# An antibody Fv against a cystatin-B-like protein

A glutamate sits between a proline and a valine in a loop of the target, a cystatin-B-like protein from the sucker fishes (Catostomidae). It places a negative charge among largely hydrophobic neighbours, at a site framed by a helix and several strands. All structures and outcomes here are computational predictions, and none has been measured.

Target sequence: MDQQQNGGWSVVESATPEVQNICNKVKTQVEAFIPEVAFDHFTAVSFAHQTGKRMNFVIKVDVETSVSVHVMVSAALPGYPEDLKVLRIQYPKSSSDPLQPF

Starting Fv: VH: QVQLQQSGAELARPGASVKLSCKATGYTDNYIFAQWVKQRPGQGMEWIGAIFSFDGKARYTQKFKGKATLTADKSSSTAFMQLRSLASEDSAVYYCARRPLTVTENRGPYWGQGTTLTVSS VL: QAVVTQESALTTSPGETVTLTCRSSTGAVTEDNSANWVQEKPDHLFTGLIGGTSNRMPGVPARFSGSLIGDKAALTITGAQTEDEAIYFCALWFNHHLVFGGGTKLTVL

Modelled complex:
Amino acid sequence: MDQQQNGGWSVVESATPEVQNICNKVKTQVEAFIPEVAFDHFTAVSFAHQTGKRMNFVIKVDVETSVSVHVMVSAALPGYPEDLKVLRIQYPKSSSDPLQPF
Amino acid sequence: QVQLQQSGAELARPGASVKLSCKATGYTDNYIFAQWVKQRPGQGMEWIGAIFSFDGKARYTQKFKGKATLTADKSSSTAFMQLRSLASEDSAVYYCARRPLTVTENRGPYWGQGTTLTVSS
Amino acid sequence: QAVVTQESALTTSPGETVTLTCRSSTGAVTEDNSANWVQEKPDHLFTGLIGGTSNRMPGVPARFSGSLIGDKAALTITGAQTEDEAIYFCALWFNHHLVFGGGTKLTVL
Repeated sequence: MDQQQNGGWSVVESATPEVQNICNKVKTQVEAFIPEVAFDHFTAVSFAHQTGKRMNFVIKVDVETSVSVHVMVSAALPGYPEDLKVLRIQYPKSSSDPLQPF
Repeated sequence: QVQLQQSGAELARPGASVKLSCKATGYTDNYIFAQWVKQRPGQGMEWIGAIFSFDGKARYTQKFKGKATLTADKSSSTAFMQLRSLASEDSAVYYCARRPLTVTENRGPYWGQGTTLTVSS
Repeated sequence: QAVVTQESALTTSPGETVTLTCRSSTGAVTEDNSANWVQEKPDHLFTGLIGGTSNRMPGVPARFSGSLIGDKAALTITGAQTEDEAIYFCALWFNHHLVFGGGTKLTVL
């Protein structure tokens, strides 16, 4: 099924090198939401995206054994992949928690 | 509404230890994420550190390593700070601050009312 | 070691707009510093106003707003009231440690 036909959000897919690059660019912003915590690693696991006036992502990011952060990221079009903004996060999440837009 | 209640004023002698508490009510988060701050007249505000009950790990400003120990008890929704080897420079008002962690737009923490510690010989 | 600098004192009048600033010795303040603003009233009454640069805490009056202006974090009080007379601290995060400014005493006359 075409991703655009599902109300704008794609199905959840395994992370790609592009999604990992997004995570690398926004890691400091994510940490700013919980600045008391330093993540030892920041590895994208899965994602969904929504394309419209903005390019939006929800990303599951592995940050320690069995622990993830779910991240909502947005960028204006044009300008993607520049000026990525973290909108909100969910932390802590279990690595088995389903990824959903929030 | 979230309310933080800190333990009452403490009077201690040099060399002693004290344990301060910070209990939350109206707070339904599954985890405790608590910070502690020291305020002395003329010395400003000093961040001591933070503890996250999920893994029990604490982070401290270097000055307070060995001085402060942060712990948390999820069942009572209470964060603790123990100060050891008390000296006159430990006389201060100590604040806890706590914020939810499950879904966050980073809005900052709620603050307790402070606990006054006086160390005198 | 990062130093956070605020105006030591400001005076305003009821109904006026006043802006308090918060400067970092390490460079421009950004969203990554997750600026916090805290109000201290007599008898050590601390109230968190703003976190994450611009996010108002529940119950804080709408006249308080946080932003970045130039290289600084800013707290703006639009239409100051006499009860806003207080000391205002900003605090900035640096590499997972929080650093407070010296506080700004706001007088409302």

Antibody residues carry H: (heavy chain) or L: (light chain) and are numbered sequentially along each chain. Target residues have no prefix.

The glutamate, Glu36, starts in a salt bridge with H:Arg99, surrounded by H:Phe33, H:Ala50 and L:Trp93. Nearby, H:Tyr31, H:Phe52 and H:Phe54 gather around Pro92. Each variant is compared with the parent sequence, the best design up to that point.

## H:T104V/L:H96F

This variant scores below the parent sequence. In the parent, H:Thr104 of CDR-H3 touches Phe33 and makes a backbone hydrogen bond with Ile89, while L:His96 of CDR-L3 hydrogen-bonds to the backbone of Pro35 and Val37. The variant cannot be placed reliably, so its contacts are unknown. Phenylalanine lacks histidine's ring nitrogens, which is one plausible cause.

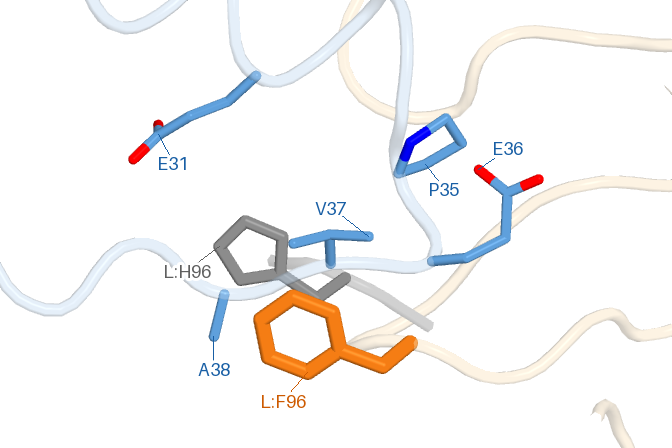
L:H96F beside Glu31 and Pro35 through Ala38, with the old side chain gray, the new one orange and target residues blue. Dashes in these pictures mark polar contacts in a single prediction; a bond that most other predictions lack is treated as absent in the text.

## H:A50D/H:R99Y/H:N106R/L:W93T

Together these mutations score far below the parent, and no dependable binding geometry emerges. Three alter the surroundings of Glu36, removing its arginine partner, shrinking the tryptophan beside it and introducing an acid where alanine sat. The fourth replaces an asparagine bonded to the Ala32 backbone. Poorer charge complementarity is a reasonable inference.

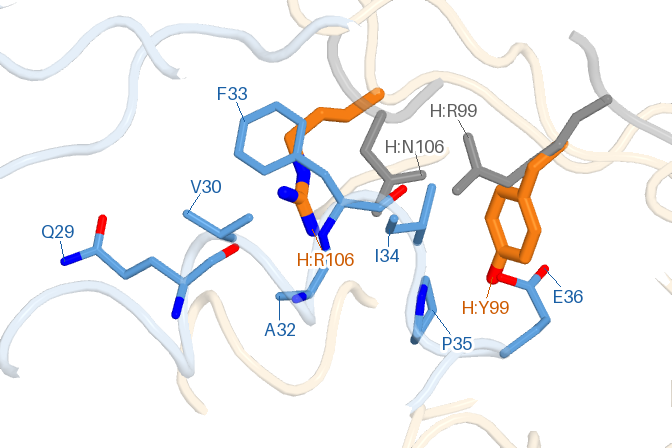
H:N106R and H:R99Y near Ala32 through Glu36, with the variant laid onto the parent's pose.

## L:D32L

L:D32L scores above the parent and is carried forward. Both side chains at this CDR-L1 position rest against Thr28 on the target's helix. Leucine probably suits the contact because it can cover the threonine's methyl group without the cost of stripping water from a charge.

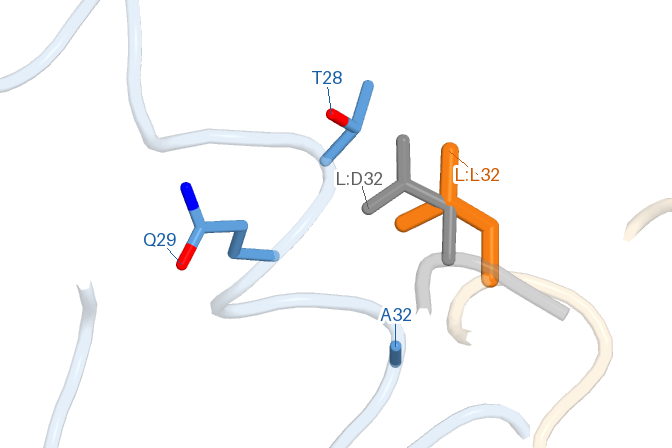
L:D32L beside Thr28, Gln29 and Ala32.

## H:P109Y/L:H97V

The pair scores above the parent, and both mutations are kept. H:Pro109 in CDR-H3 had no consistent partner on the target, whereas tyrosine donates a hydrogen bond to Glu36. Position L:97 stays out of contact. Elsewhere in CDR-H3, H:Leu101 reaches Tyr91 and H:Val103 bonds to the Ile89 backbone, while H:Arg99 leaves Ile34 and H:Asn106 loosens from Phe33. The new bond to Glu36 is an appealing explanation, though the tyrosine is not tested alone.

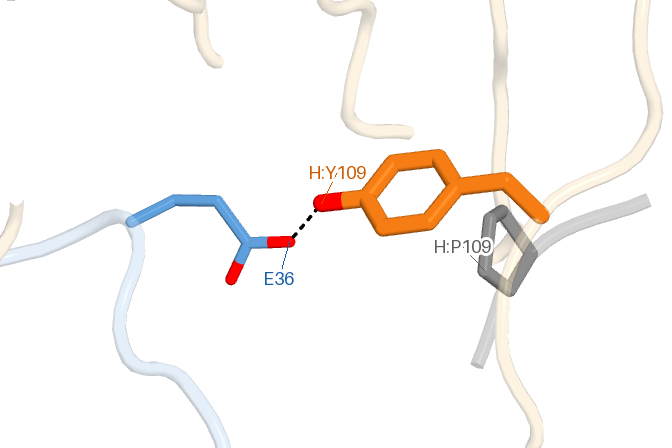
H:P109Y beside Glu36.

## H:F52W/H:T104Y

With two larger rings, the variant scores below the parent. Tryptophan in CDR-H2 keeps Tyr91 and Pro92 and adds Val37. Tyrosine keeps Arg88, which H:Thr104 now touches in the parent, and adds Phe102. However, the salt bridge from H:Lys57 to Glu64 disappears, as do the H:Leu101 contact with Tyr91 and the H:Val103 backbone bond. The extra bulk may displace useful neighbours.

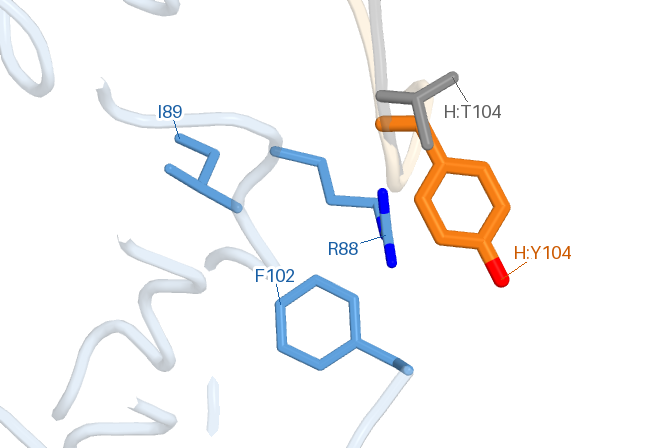
H:T104Y near Arg88, Ile89 and Phe102.

## H:F54Y/H:T104N/H:Y109F/L:L32G

This combination also scores below the parent. H:Tyr54 keeps Pro92 but loses Val67, and H:Asn104 trades Arg88 for a glancing approach to Phe33 and Ile89. Without a hydroxyl, H:Phe109 cannot hydrogen-bond to Glu36, although H:Gln35 steps in. Glycine gives up the leucine's contacts with Thr28 and Gln29. Any of these losses could contribute.

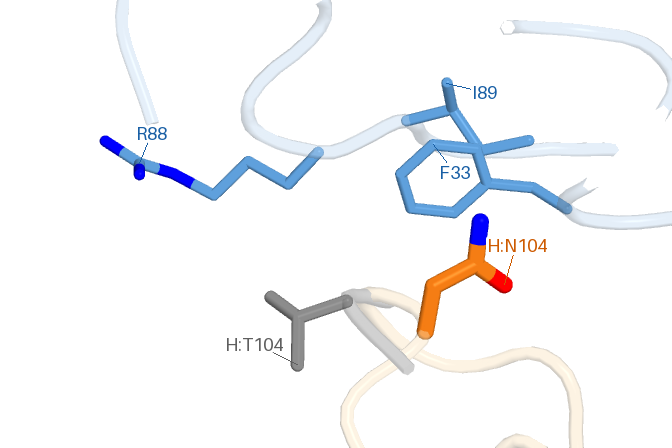
H:T104N near Phe33, Arg88 and Ile89.

## H:T104I/H:Y109W

The result is a score below the parent's. Isoleucine settles against Phe33 and Ile89 and takes over the backbone bond from H:Val103, while H:Leu101 loses Tyr91. Tryptophan lies against Glu36 without hydrogen-bonding to it. For a carboxylate, simple cover is probably a poor substitute for a donor.

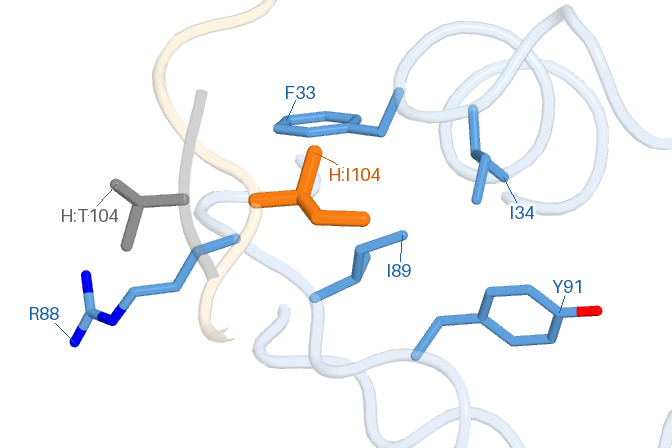
H:T104I among Phe33, Ile34, Arg88, Ile89 and Tyr91.

## H:F52Y/L:L32D

These two mutations score below the parent. Tyrosine meets Tyr91 and Pro92 just as phenylalanine does, and its hydroxyl finds no target partner. The restored aspartate touches Thr28 but not Gln29, and the H:Val103 backbone bond is lost. The decline fits the earlier preference for leucine at L:32.

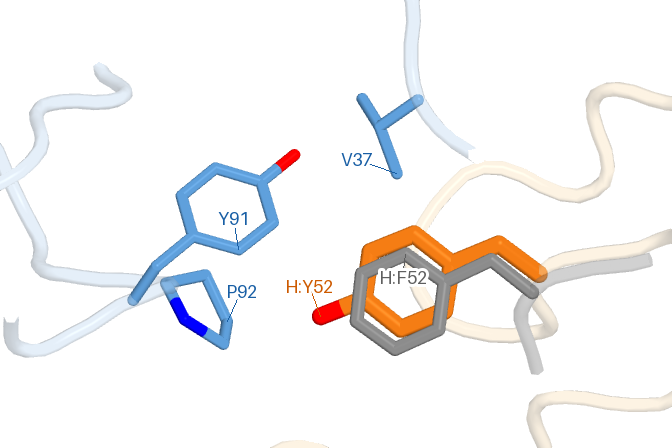
H:F52Y near Val37, Tyr91 and Pro92.

## H:Y109P/L:L32D

Reverting both positions scores far below the parent. Proline offers Glu36 nothing and aspartate again misses Gln29. New hydrogen bonds from H:Gln35 to Glu36 and from H:Asn106 to Ala32 evidently do not compensate. Only L:H97V now separates this variant from the start, so that mutation alone seems unlikely to explain the earlier gains.

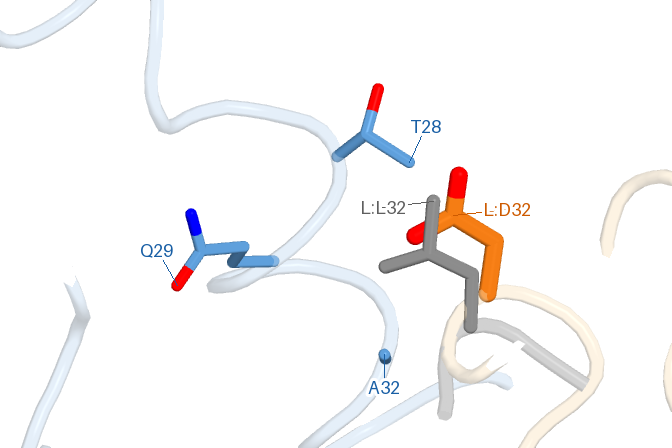
L:L32D beside Thr28, Gln29 and Ala32.

## H:F54I/L:H96V

This variant lands far below the parent. Isoleucine in CDR-H2 keeps Pro92 and exchanges Val67 for Tyr91, while neighbouring H:Phe52 loses Pro92. Valine still touches the Glu36 loop but loses Glu31 and the hydrogen bonds to Pro35 and Val37. Leaving backbone groups without their polar partner is a likely cost, though the two mutations cannot be separated.

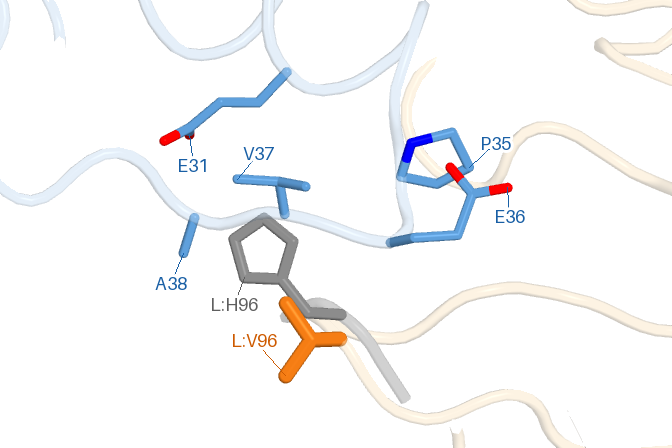
L:H96V beside Glu31 and Pro35 through Ala38.

## H:A50P/H:L101Q

The variant scores about level with the parent, which is retained. Proline touches Glu36 as alanine does. Glutamine abandons the leucine's contacts with Ile34 and Tyr91, and H:Val103 loses Ile89 and Gln90, while H:Asn106 regains Ala32 and Phe33. CDR-H3 may be trading one set of contacts for another of similar value.

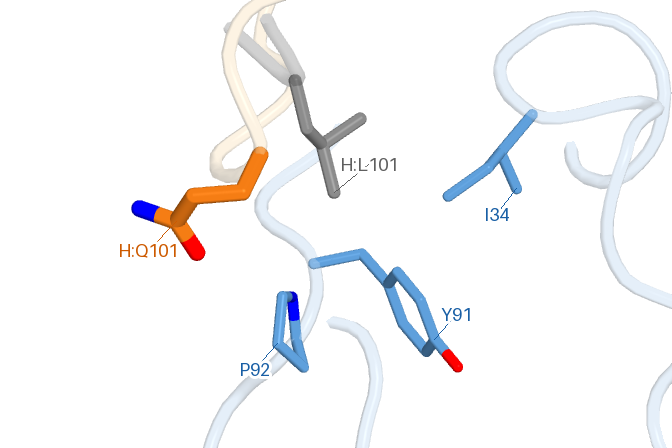
H:L101Q near Ile34, Tyr91 and Pro92.

## H:Y31I/H:R99Y

Here the score falls far below the parent's. Isoleucine in CDR-H1 preserves the Pro92 contact. H:Tyr99, however, only grazes Ile34 and Glu36, losing both the salt bridge and the hydrogen bond to the Phe33 backbone. Arginine's charged, multi-donor tip can serve both partners at once, so its removal is the likelier cause.

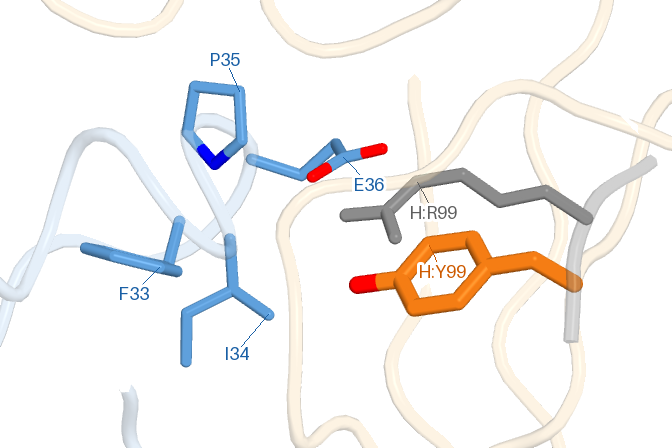
H:R99Y beside Phe33 through Glu36.

## H:V103Y/L:S34Y

The two tyrosines score far below the parent. H:Tyr103 keeps Gln90 but loses Phe102 and the backbone bond with Ile89. In CDR-L1, L:Tyr34 leans on Ala32, where serine hydrogen-bonded to the backbone. Large rings may be too bulky for positions that approach the target's main chain so closely.

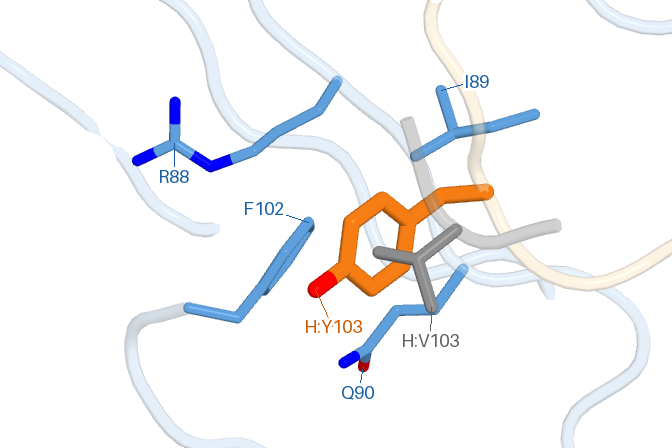
H:V103Y near Arg88, Ile89, Gln90 and Phe102.

## H:D29S/H:Y31R/H:F33I/H:N106E

This set scores above the parent, and all four mutations are adopted. H:Arg31 keeps Pro92, while H:Ile33 keeps Glu36 but gives up Ile34 and Val37. Neither H:Ser29 nor H:Glu106 engages the target consistently. Instead, H:Arg107 takes up the role asparagine had at the start, bonding to the Ala32 backbone and lying against Phe33. That may help, as may a more positive CDR-H1 facing an acidic site. Yet the H:Val103 backbone bond is lost, and the contacts do not fully explain the gain.

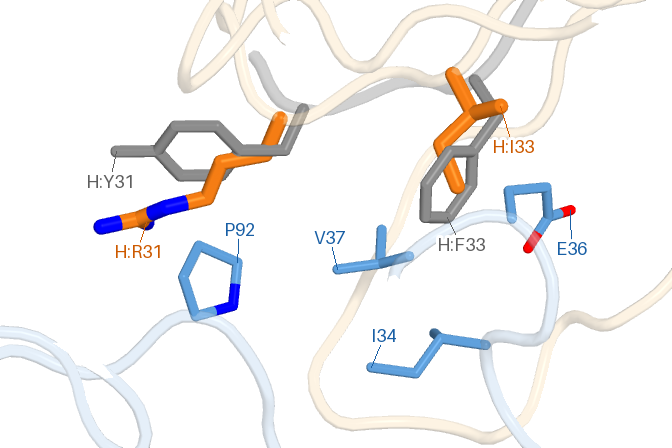
H:F33I and H:Y31R near Ile34, Glu36, Val37 and Pro92.

## H:L101F/H:R107K

Despite their conservative chemistry, these mutations score below the parent. Phenylalanine keeps Ile34 and Tyr91 and adds Pro92. Lysine stays against Phe33 but loses the hydrogen bond to Ala32. Arginine's reach and donor geometry may matter here beyond its charge.

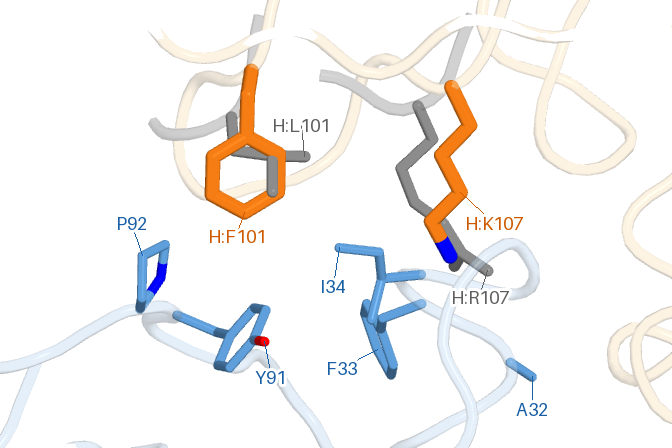
H:L101F and H:R107K near Ala32, Phe33, Ile34, Tyr91 and Pro92.

## H:F54K/H:R99A/H:L101Q/L:L32F

The four changes score far below the parent, and the antibody shifts on the target. Alanine removes the bonds to Glu36 and Phe33, glutamine lets go of Ile34 and Tyr91, and lysine loses Pro92 and scarcely reaches Val67. L:Phe32 preserves the Thr28 and Gln29 contacts, so the heavy-chain losses are the more probable cause.

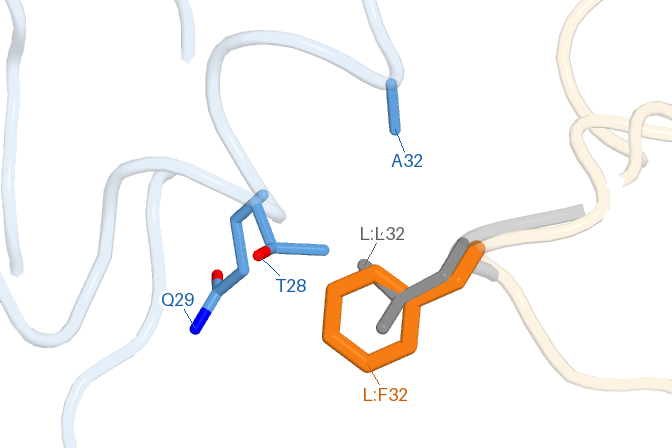
L:L32F beside Thr28, Gln29 and Ala32.

## H:F52L

H:F52L scores about the same as the parent and is not adopted. Leucine moves from Tyr91 and Pro92 to Val37, which L:His96 also regains. H:Lys57 loses its salt bridge to Asp40, and H:Leu101 loses Ile34. An aromatic ring appears unnecessary here, perhaps because another hydrophobic surface is within reach.

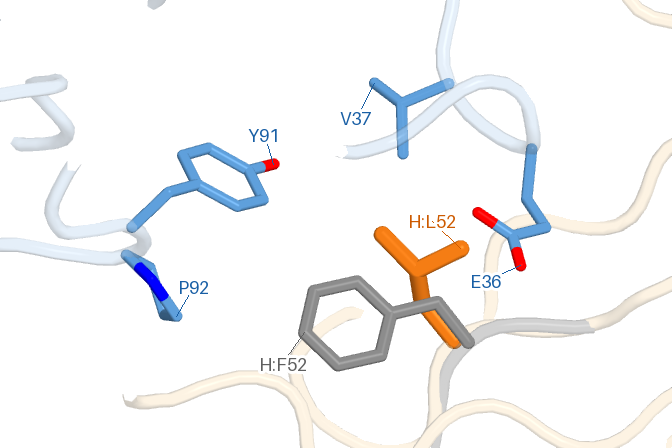
H:F52L near Glu36, Val37, Tyr91 and Pro92.

## H:A50R/H:F54L

This pair scores below the parent. Where alanine simply touched Glu36, arginine hydrogen-bonds to its backbone without forming a salt bridge. Leucine loses Val67 and Pro92, and H:Phe52 loses Tyr91 and Pro92. H:Arg31 gains bonds to Glu64 and Tyr91, but these apparently do not repay the lost hydrophobic contact.

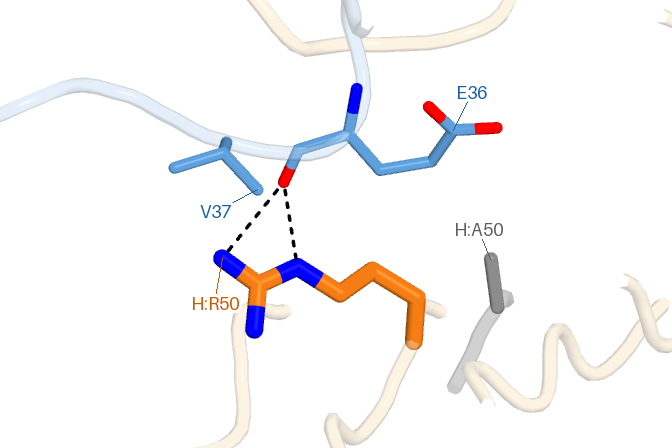
H:A50R beside Glu36 and Val37.

## The final design

The best design carries H:D29S/H:Y31R/H:F33I/H:N106E/H:P109Y/L:D32L/L:H97V. It scores far above the start, and its interface is predicted with confidence.

Final Fv: VH: QVQLQQSGAELARPGASVKLSCKATGYTSNRIIAQWVKQRPGQGMEWIGAIFSFDGKARYTQKFKGKATLTADKSSSTAFMQLRSLASEDSAVYYCARRPLTVTEERGYYWGQGTTLTVSS VL: QAVVTQESALTTSPGETVTLTCRSSTGAVTELNSANWVQEKPDHLFTGLIGGTSNRMPGVPARFSGSLIGDKAALTITGAQTEDEAIYFCALWFNHVLVFGGGTKLTVL

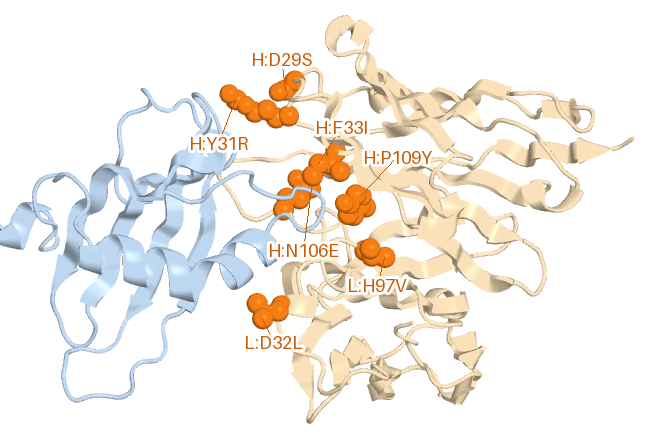
The final complex, with the target pale blue, the binder pale orange and side chains that differ from the start shown as orange spheres.

## What this target wants

The predictions favor giving Glu36 both a positive charge and a hydrogen-bond donor, supplied by H:Arg99 and H:Tyr109, with H:Ile33, H:Ala50 and L:Trp93 around it. They also favor polar partners for the nearby backbone: H:Arg99 for Phe33, H:Arg107 for Ala32 and L:His96 for Pro35. Every variant replacing one of these bonding residues scores below its parent, although always with other mutations present.

The flanks suit hydrophobic side chains. Leucine at L:32 against Thr28 and Gln29 is the only gain isolated to one mutation. Phenylalanine at H:54 is favored over Val67 and Pro92, while H:52 accepts phenylalanine or leucine and H:101 may have some latitude. H:Lys57 complements Asp40 and Glu64.

The predictions argue against an acid at L:32 and, less directly, one at H:50 beside Glu36. They also discourage large rings at H:103, H:104 or L:34, and trading hydrogen bonds around the Glu36 loop for hydrophobic contact alone.